# A minibinder against an SRPBCC domain from Euzebya

A lysine, set in a loop rich in proline and glycine, is the landmark of this site on an SRPBCC domain-containing protein from Euzebya sp. Nothing was assayed: every structure and every effect on binding here was computed.

Target sequence: MPVDPHEAPVEVEVEVGCSPDHAWRLWTERMDVWWPPGKSVAGGDAEVVVEARPGGRIYERTPDGVEHDWGRVVATDPPHRIAFTWHLMFDAADATDVEVTFTPIADGTRVRVVHTGWDRLARERGTDVAAQRRDRNRAGWTAVTAAFRAAAGD

Starting binder, 81 residues: MKEKLEELLKKYGSEEALKLAVKSIKATKKWIEEKFDPEAEEIQAILAFLDDAIEAPNDPFVLFGIASYAIDDAVSYENAK

That lysine, target Lys39, met Ser68 and Asp72 on binder helix 4. Binder helix 2 ran past target Pro37 and Gly38, while helix 1 covered target Val41, His68, Met89 and Phe90. Every swap was made in the binder, and each mutant was compared with the template, the best design up to that point.

## Ser24Asn, Glu41Pro

The mutant with asparagine in place of Ser24 and proline in place of Glu41 was a keeper, predicted to bind better. On helix 2, serine had only grazed the target loop; the longer amide hydrogen-bonded to the backbone of target Pro37 and Ser40, a plausible source of the gain. Position 41, on helix 3, made no steady contact either way. Both swaps entered the template.

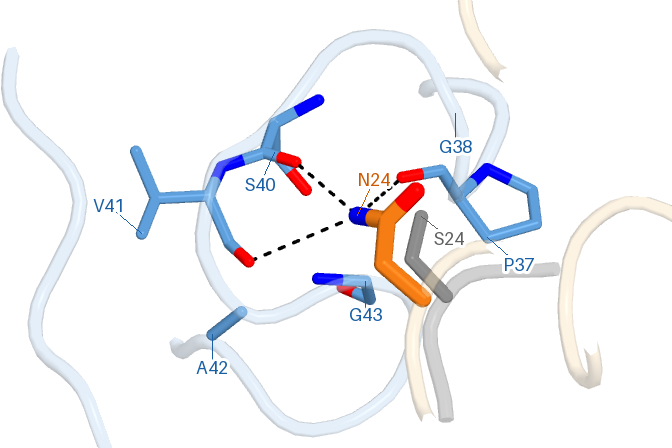
Asparagine in place of Ser24 near target Pro37 and Ser40, with the old side chain gray, the new one orange and target residues blue. Each close-up shows one of several predicted models, with close polar atoms joined by dashes; the text goes by what most predictions agree on, which may be fewer bonds.

## Leu8Ile, Glu16Lys, Asn79Gln

With isoleucine in place of Leu8, lysine in place of Glu16 and glutamine in place of Asn79, predicted binding was stronger. Isoleucine packed against target Val41 and His68, which leucine had only brushed in that template. The charge reversal on helix 2 created a salt bridge to target Asp64, while position 79 still skimmed target Thr142. Binder Leu5 also gained packing and a backbone hydrogen bond with target Met89. Credit could not be divided, and all three swaps were carried forward.

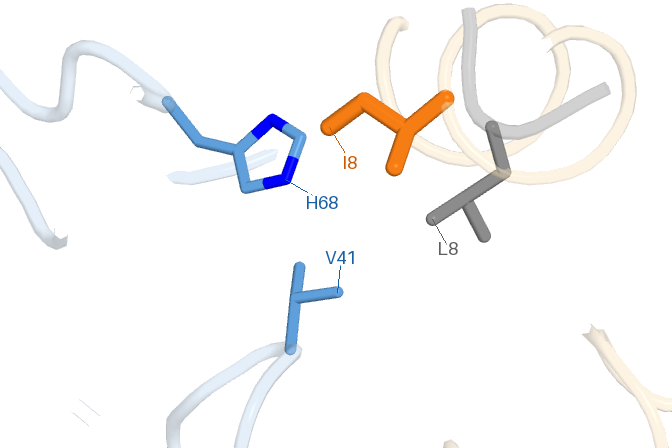
Isoleucine in place of Leu8, beside target Val41 and His68.

## Lys4Arg, Ser68Ala, Val75Asp

When arginine in place of Lys4, alanine in place of Ser68 and aspartate in place of Val75 were modeled, the complex was greatly destabilized. Arginine still lay against target Met89 and Phe90 but lost the backbone hydrogen bond to Met89. Alanine gave up serine's hydrogen bonds to target Lys39. Aspartate lost the packing on target Thr142 and put a charge against target Ala143, probably a poor fit for that small nonpolar residue.

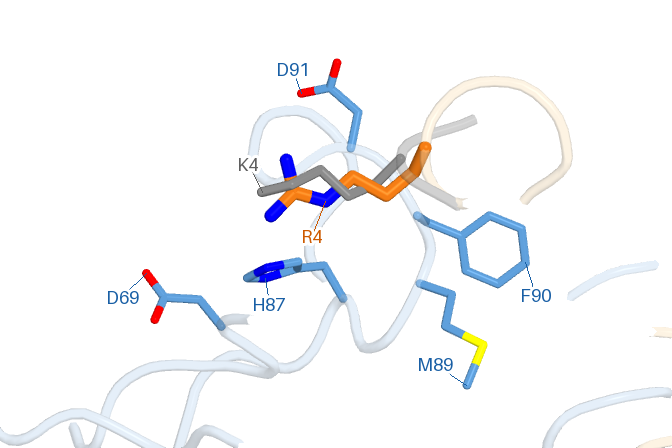
Arginine in place of Lys4, near target Met89, Phe90 and Asp91.

## Ser68Ala, Tyr69Leu, Asp72Glu

Carrying alanine in place of Ser68, leucine in place of Tyr69 and glutamate in place of Asp72, the binder was predicted to bind far worse. Glutamate preserved the salt bridge to target Lys39, but the hydrogen bonds from position 68 vanished, and leucine lost tyrosine's contact with target Arg136. The salt bridge alone seemed insufficient to anchor helix 4.

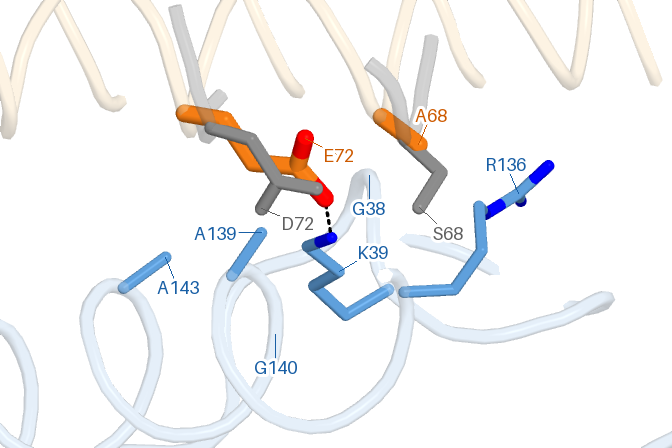
Glutamate in place of Asp72 and alanine in place of Ser68, around target Lys39 and Ala139.

## Lys16Ile, Thr28His, Val75Trp

Isoleucine in place of Lys16, histidine in place of Thr28 and tryptophan in place of Val75 gave a mutant that fell far short of the template in predicted binding. No reliable pose emerged. Isoleucine could not have kept the salt bridge to target Asp64, and the rings may have been too bulky where threonine had bonded to the target Gly38 backbone and valine had fitted against target Thr142 and Ala143.

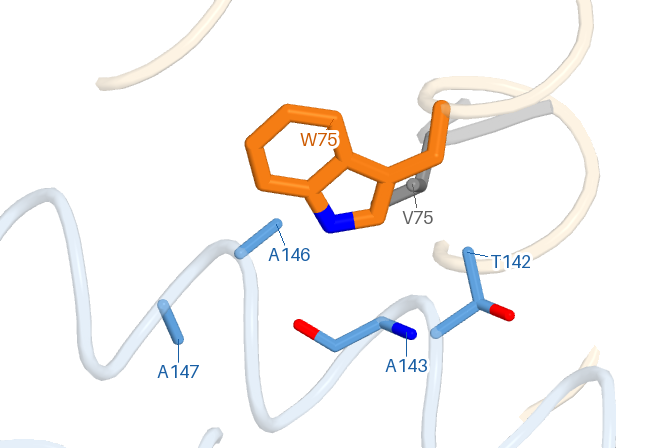
Tryptophan in place of Val75, laid onto the template's pose near target Thr142 and Ala143.

## Leu20Met, Ile32Leu, Phe64Tyr

In the model, methionine in place of Leu20, leucine in place of Ile32 and tyrosine in place of Phe64 appeared to improve binding. On helix 4, tyrosine kept the ring against target Val41 and added a hydrogen bond to its backbone. This was the likeliest contributor, since Met20 only grazed that valine and Leu32 had no steady target contact. All three swaps joined the template.

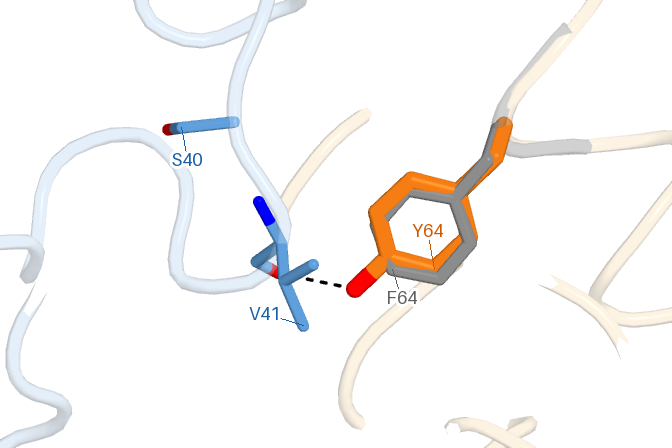
Tyrosine in place of Phe64, beside target Ser40 and Val41.

## Ile8Val, Lys23Asn, Ala67Val

The mutant with valine in place of Ile8, asparagine in place of Lys23 and valine in place of Ala67 was dropped, with far weaker predicted binding. The shorter Val8 retained target Val41 but lost target His68, and neutral Asn23 forfeited the salt bridge to target Asp45. Val67 pressed on target Gly38, perhaps displacing neighboring binder Ser68, whose backbone hydrogen bond to target Lys39 disappeared.

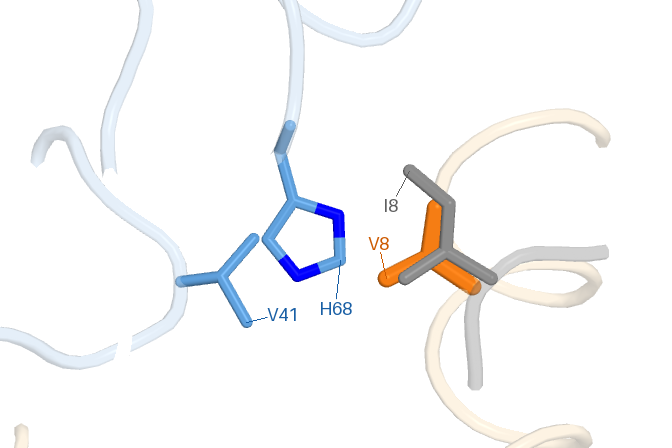
Valine in place of Ile8, near target Val41 and His68.

## Ile8Leu, Tyr64Phe

With leucine in place of Ile8 and phenylalanine in place of Tyr64, both starting residues, computed binding was weaker. Leucine still packed against target Val41 and His68, and phenylalanine against Val41. The evident loss was the hydrogen bond to that valine's backbone, which suggested a role for the tyrosine hydroxyl, although leucine's different shape may also have mattered.

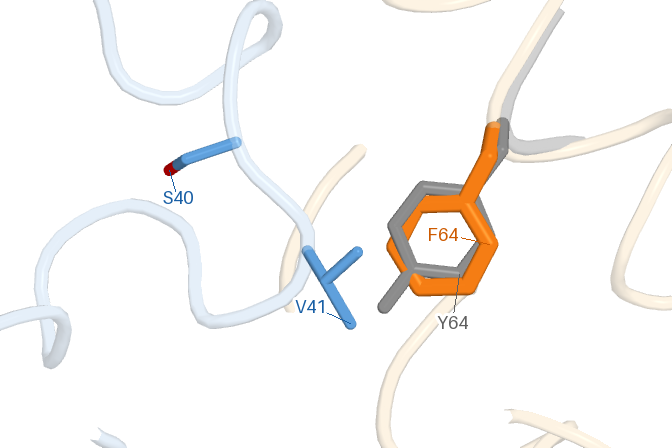
Phenylalanine in place of Tyr64, beside target Ser40 and Val41.

## Lys16Glu, Trp31Lys, Asp72Glu

When glutamate in place of Lys16, lysine in place of Trp31 and glutamate in place of Asp72 were modeled, the complex was much less stable. The binder took a different pose, with none of these positions in steady contact. Gone were the salt bridges to target Asp64 and Lys39 and the tryptophan's packing on target Pro36 and Pro37. Proline rings pair well with a flat aromatic face, which lysine lacks.

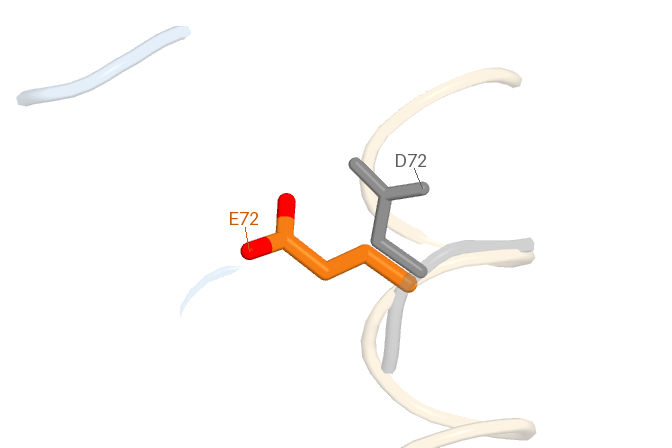
Glutamate in place of Asp72, with the old binder laid onto the new pose and no target residue close enough to draw.

## Lys2Phe, Tyr64Ser

Carrying phenylalanine in place of Lys2 and serine in place of Tyr64, the binder was expected to bind worse. Phe2 packed against target Phe90, which lysine had hardly reached. Serine, however, lost both the packing and the hydrogen bond at target Val41. Apparently a hydroxyl needed a long side chain to deliver it, and the new aromatic contact did not compensate.

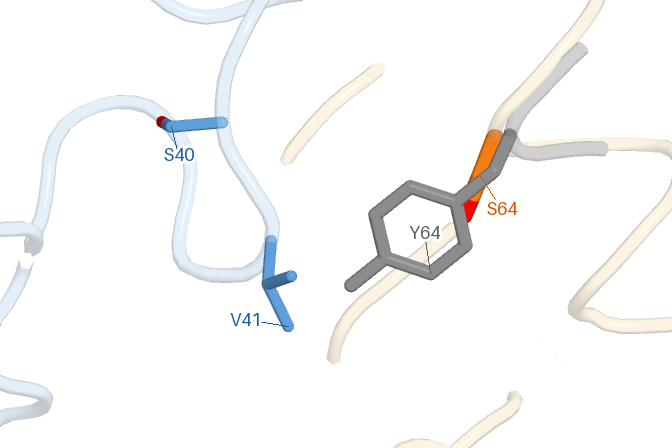
Serine in place of Tyr64, near target Ser40 and Val41.

## Met1Gln, Lys4Phe, Ile8His

Glutamine in place of Met1, phenylalanine in place of Lys4 and histidine in place of Ile8 produced a mutant that trailed the template in predicted binding. Gln1 settled on target Phe90, while Phe4 traded target Phe90 and Asp91 for Val41 and kept Met89. The more polar His8 only brushed target Val41 and His68, and binder Leu5 lost target Met89. The new contacts seemingly could not replace the original fit of helix 1.

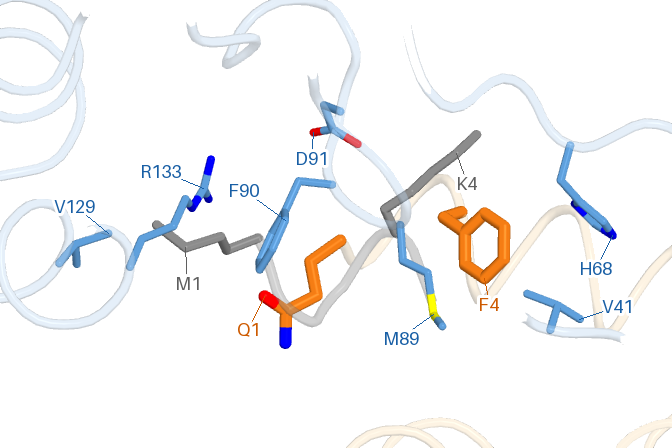
Phenylalanine in place of Lys4 and glutamine in place of Met1, near target Val41, Met89 and Phe90.

## Tyr64Phe, Ala67Lys, Asp72Glu

In the model, phenylalanine in place of Tyr64, lysine in place of Ala67 and glutamate in place of Asp72 left binding far poorer. The pose was too uncertain to read contacts from. Besides the missing hydroxyl, a long, charged side chain may have crowded target Gly38 where alanine had fitted. Glu72 had only appeared alongside other swaps, so its own cost remained unknown.

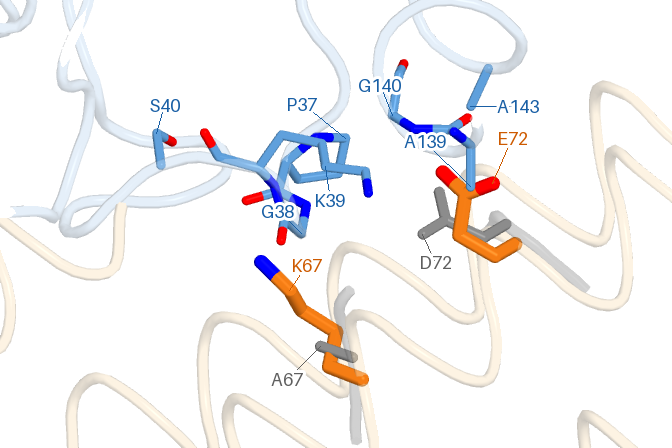
Glutamate in place of Asp72 and lysine in place of Ala67, laid onto the template's pose near target Gly38 and Lys39.

## Ile8Ala, Ala67Asn

The mutant with alanine in place of Ile8 and asparagine in place of Ala67 was dropped, being predicted to bind far worse. It found no dependable pose. Alanine was probably too small to span target Val41 and His68, while asparagine again added bulk beside target Gly38.

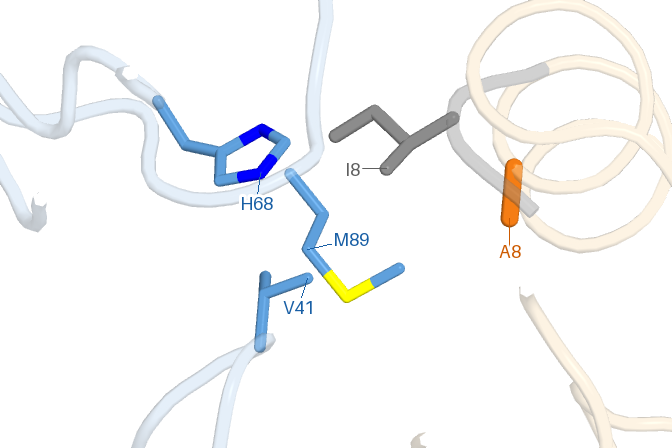
Alanine in place of Ile8, with target Val41, His68 and Met89.

## Met1Val, Tyr64Arg, Gln79Trp

With valine in place of Met1, arginine in place of Tyr64 and tryptophan in place of Gln79, computed binding was much weaker. Arginine packed on target Val41 and hydrogen-bonded to the backbone there and at target Ser40, and tryptophan gained packing on target Ala146. Yet the pose shifted: Val1 made no steady contact, binder Lys4 lost target Phe90, and binder Leu5 lost target Met89. Local gains apparently mattered less than the seating of helix 1.

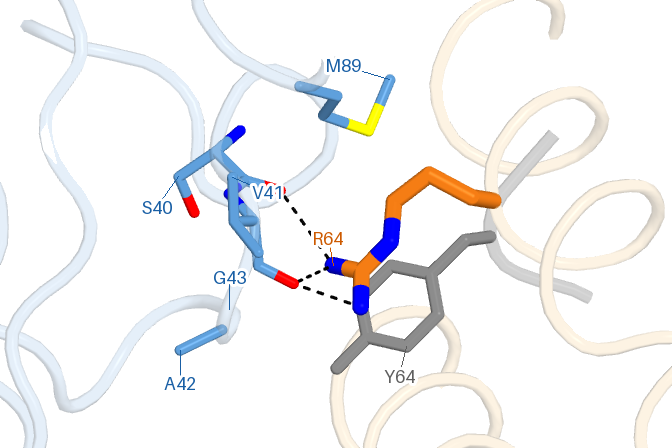
Arginine in place of Tyr64, near target Ser40, Val41 and Met89.

## Ile8Leu, Tyr69Asp

When leucine in place of Ile8 and aspartate in place of Tyr69 were modeled, the complex was destabilized. Leucine kept the contacts with target Val41 and His68, though binder Tyr12 stopped packing on that histidine. Aspartate formed no salt bridge with target Arg136, against which tyrosine had lain, suggesting that reach and a broad face suited this position better than opposite charge.

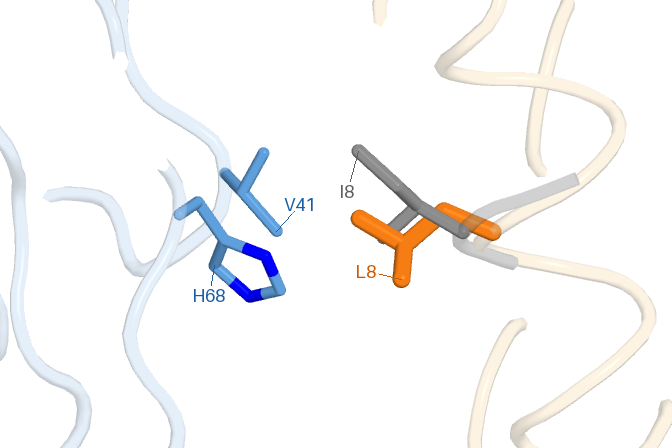
Leucine in place of Ile8, beside target Val41 and His68.

## Leu5Ile, Tyr64Ser

Carrying isoleucine in place of Leu5 and serine in place of Tyr64, the binder was predicted to bind much worse. Isoleucine lost both the packing and the backbone hydrogen bond with target Met89, and serine again let go of target Val41. Binder Lys4 and Ile8 also lost target Phe90 and His68, respectively. The drop exceeded that of the earlier Ser64 mutant, hinting that branching near the backbone fitted poorly at position 5.

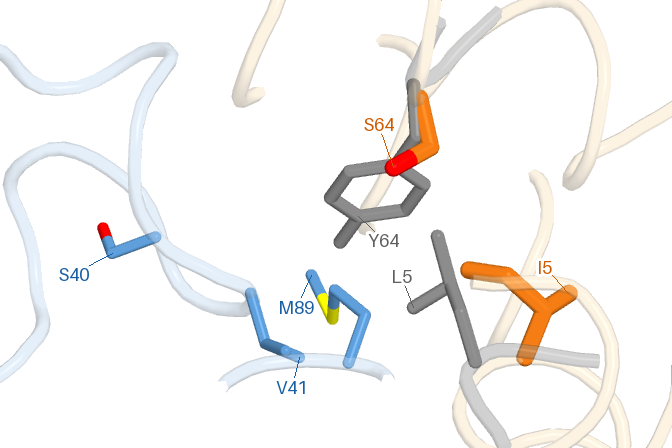
Serine in place of Tyr64 and isoleucine in place of Leu5, near target Val41 and Met89.

## Lys4Gln, Leu5Lys, Tyr12Gln

Glutamine in place of Lys4, lysine in place of Leu5 and glutamine in place of Tyr12 gave a mutant far behind the template in predicted binding. All three helix 1 positions lost steady contact, releasing target Met89, Phe90, Asp91 and His68. These flexible polar side chains probably offered too little nonpolar surface, and hydrogen bonds gained by binder Asn24 did not make up for it.

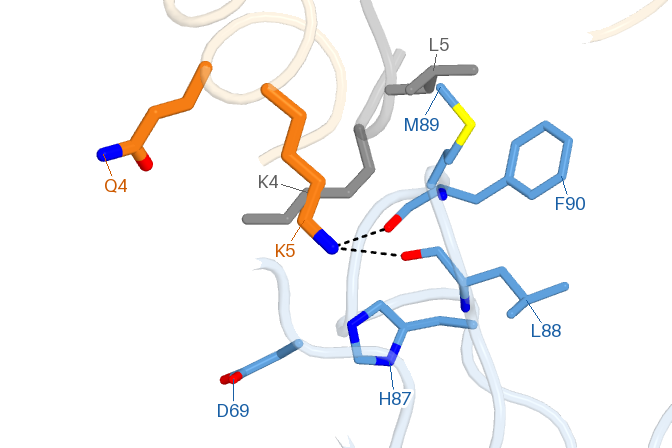
Lysine in place of Leu5 and glutamine in place of Lys4, near target Met89 and Phe90, with the old binder laid onto the new pose.

## Tyr64Glu, Tyr69Phe, Ile71Asn

In the model, glutamate in place of Tyr64, phenylalanine in place of Tyr69 and asparagine in place of Ile71 left the binder far worse at binding. No trustworthy pose was found, so contacts could not explain the result. Polar replacements for the side chains covering target Val41, Gly38 and Lys39 seemed likelier causes than the conservative swap facing target Arg136.

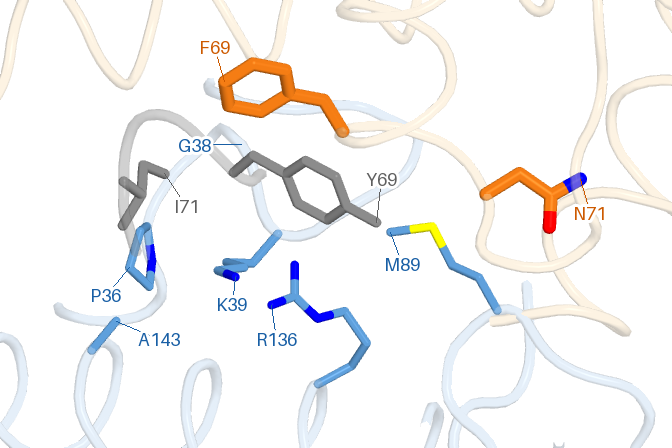
Asparagine in place of Ile71 and phenylalanine in place of Tyr69, laid onto the template's pose near target Gly38, Lys39 and Arg136.

## What the predictions favor at this site

The best design kept Ile8, Lys16, Met20, Asn24, Leu32, Pro41, Tyr64 and Gln79 as its swaps. It was predicted to bind far better than the starting binder, with a confidently modeled interface, although the hydrogen bonds from Asn24 were not a steady part of it.

Final binder: MKEKLEEILKKYGSEKALKMAVKNIKATKKWLEEKFDPEAPEIQAILAFLDDAIEAPNDPFVLYGIASYAIDDAVSYEQAK

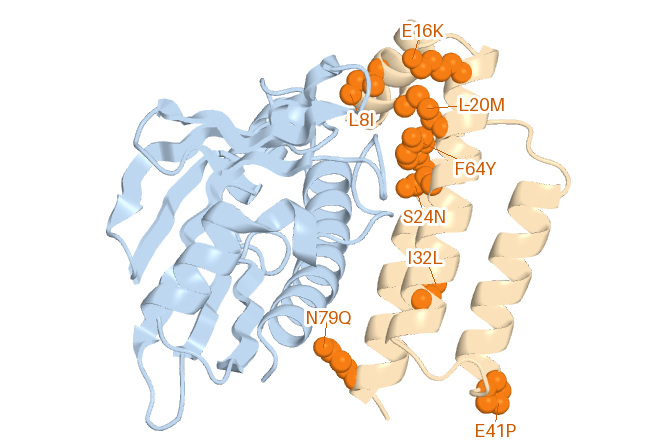
The final complex, with the target pale blue, the binder pale orange and side chains that differ from the start as orange spheres.

Because swaps always came in groups, preferences at single positions remained inferences. On binder helix 1, the predictions favored Lys4 and Leu5 against the target's Met89 loop, isoleucine at position 8 spanning target Val41 and His68, and Tyr12 both packing on and hydrogen-bonding to that histidine. On helix 2, they favored lysines at 16 and 23 for target Asp64 and Asp45, a compact hydrogen-bonding Thr28 at target Gly38, and aromatic Trp31 over target Pro36 and Pro37.

On helix 4, the favored set was Tyr64, offering ring and hydroxyl to target Val41; Ser68, Ile71 and Asp72 around target Lys39; Tyr69 against target Arg136; and a small nonpolar Val75 on target Thr142 and Ala143. The predictions argued against enlarging Ala67, putting charge or bulk at 75, shrinking positions 8 or 64, and buying new contacts at the cost of helix 1's hold on target Met89.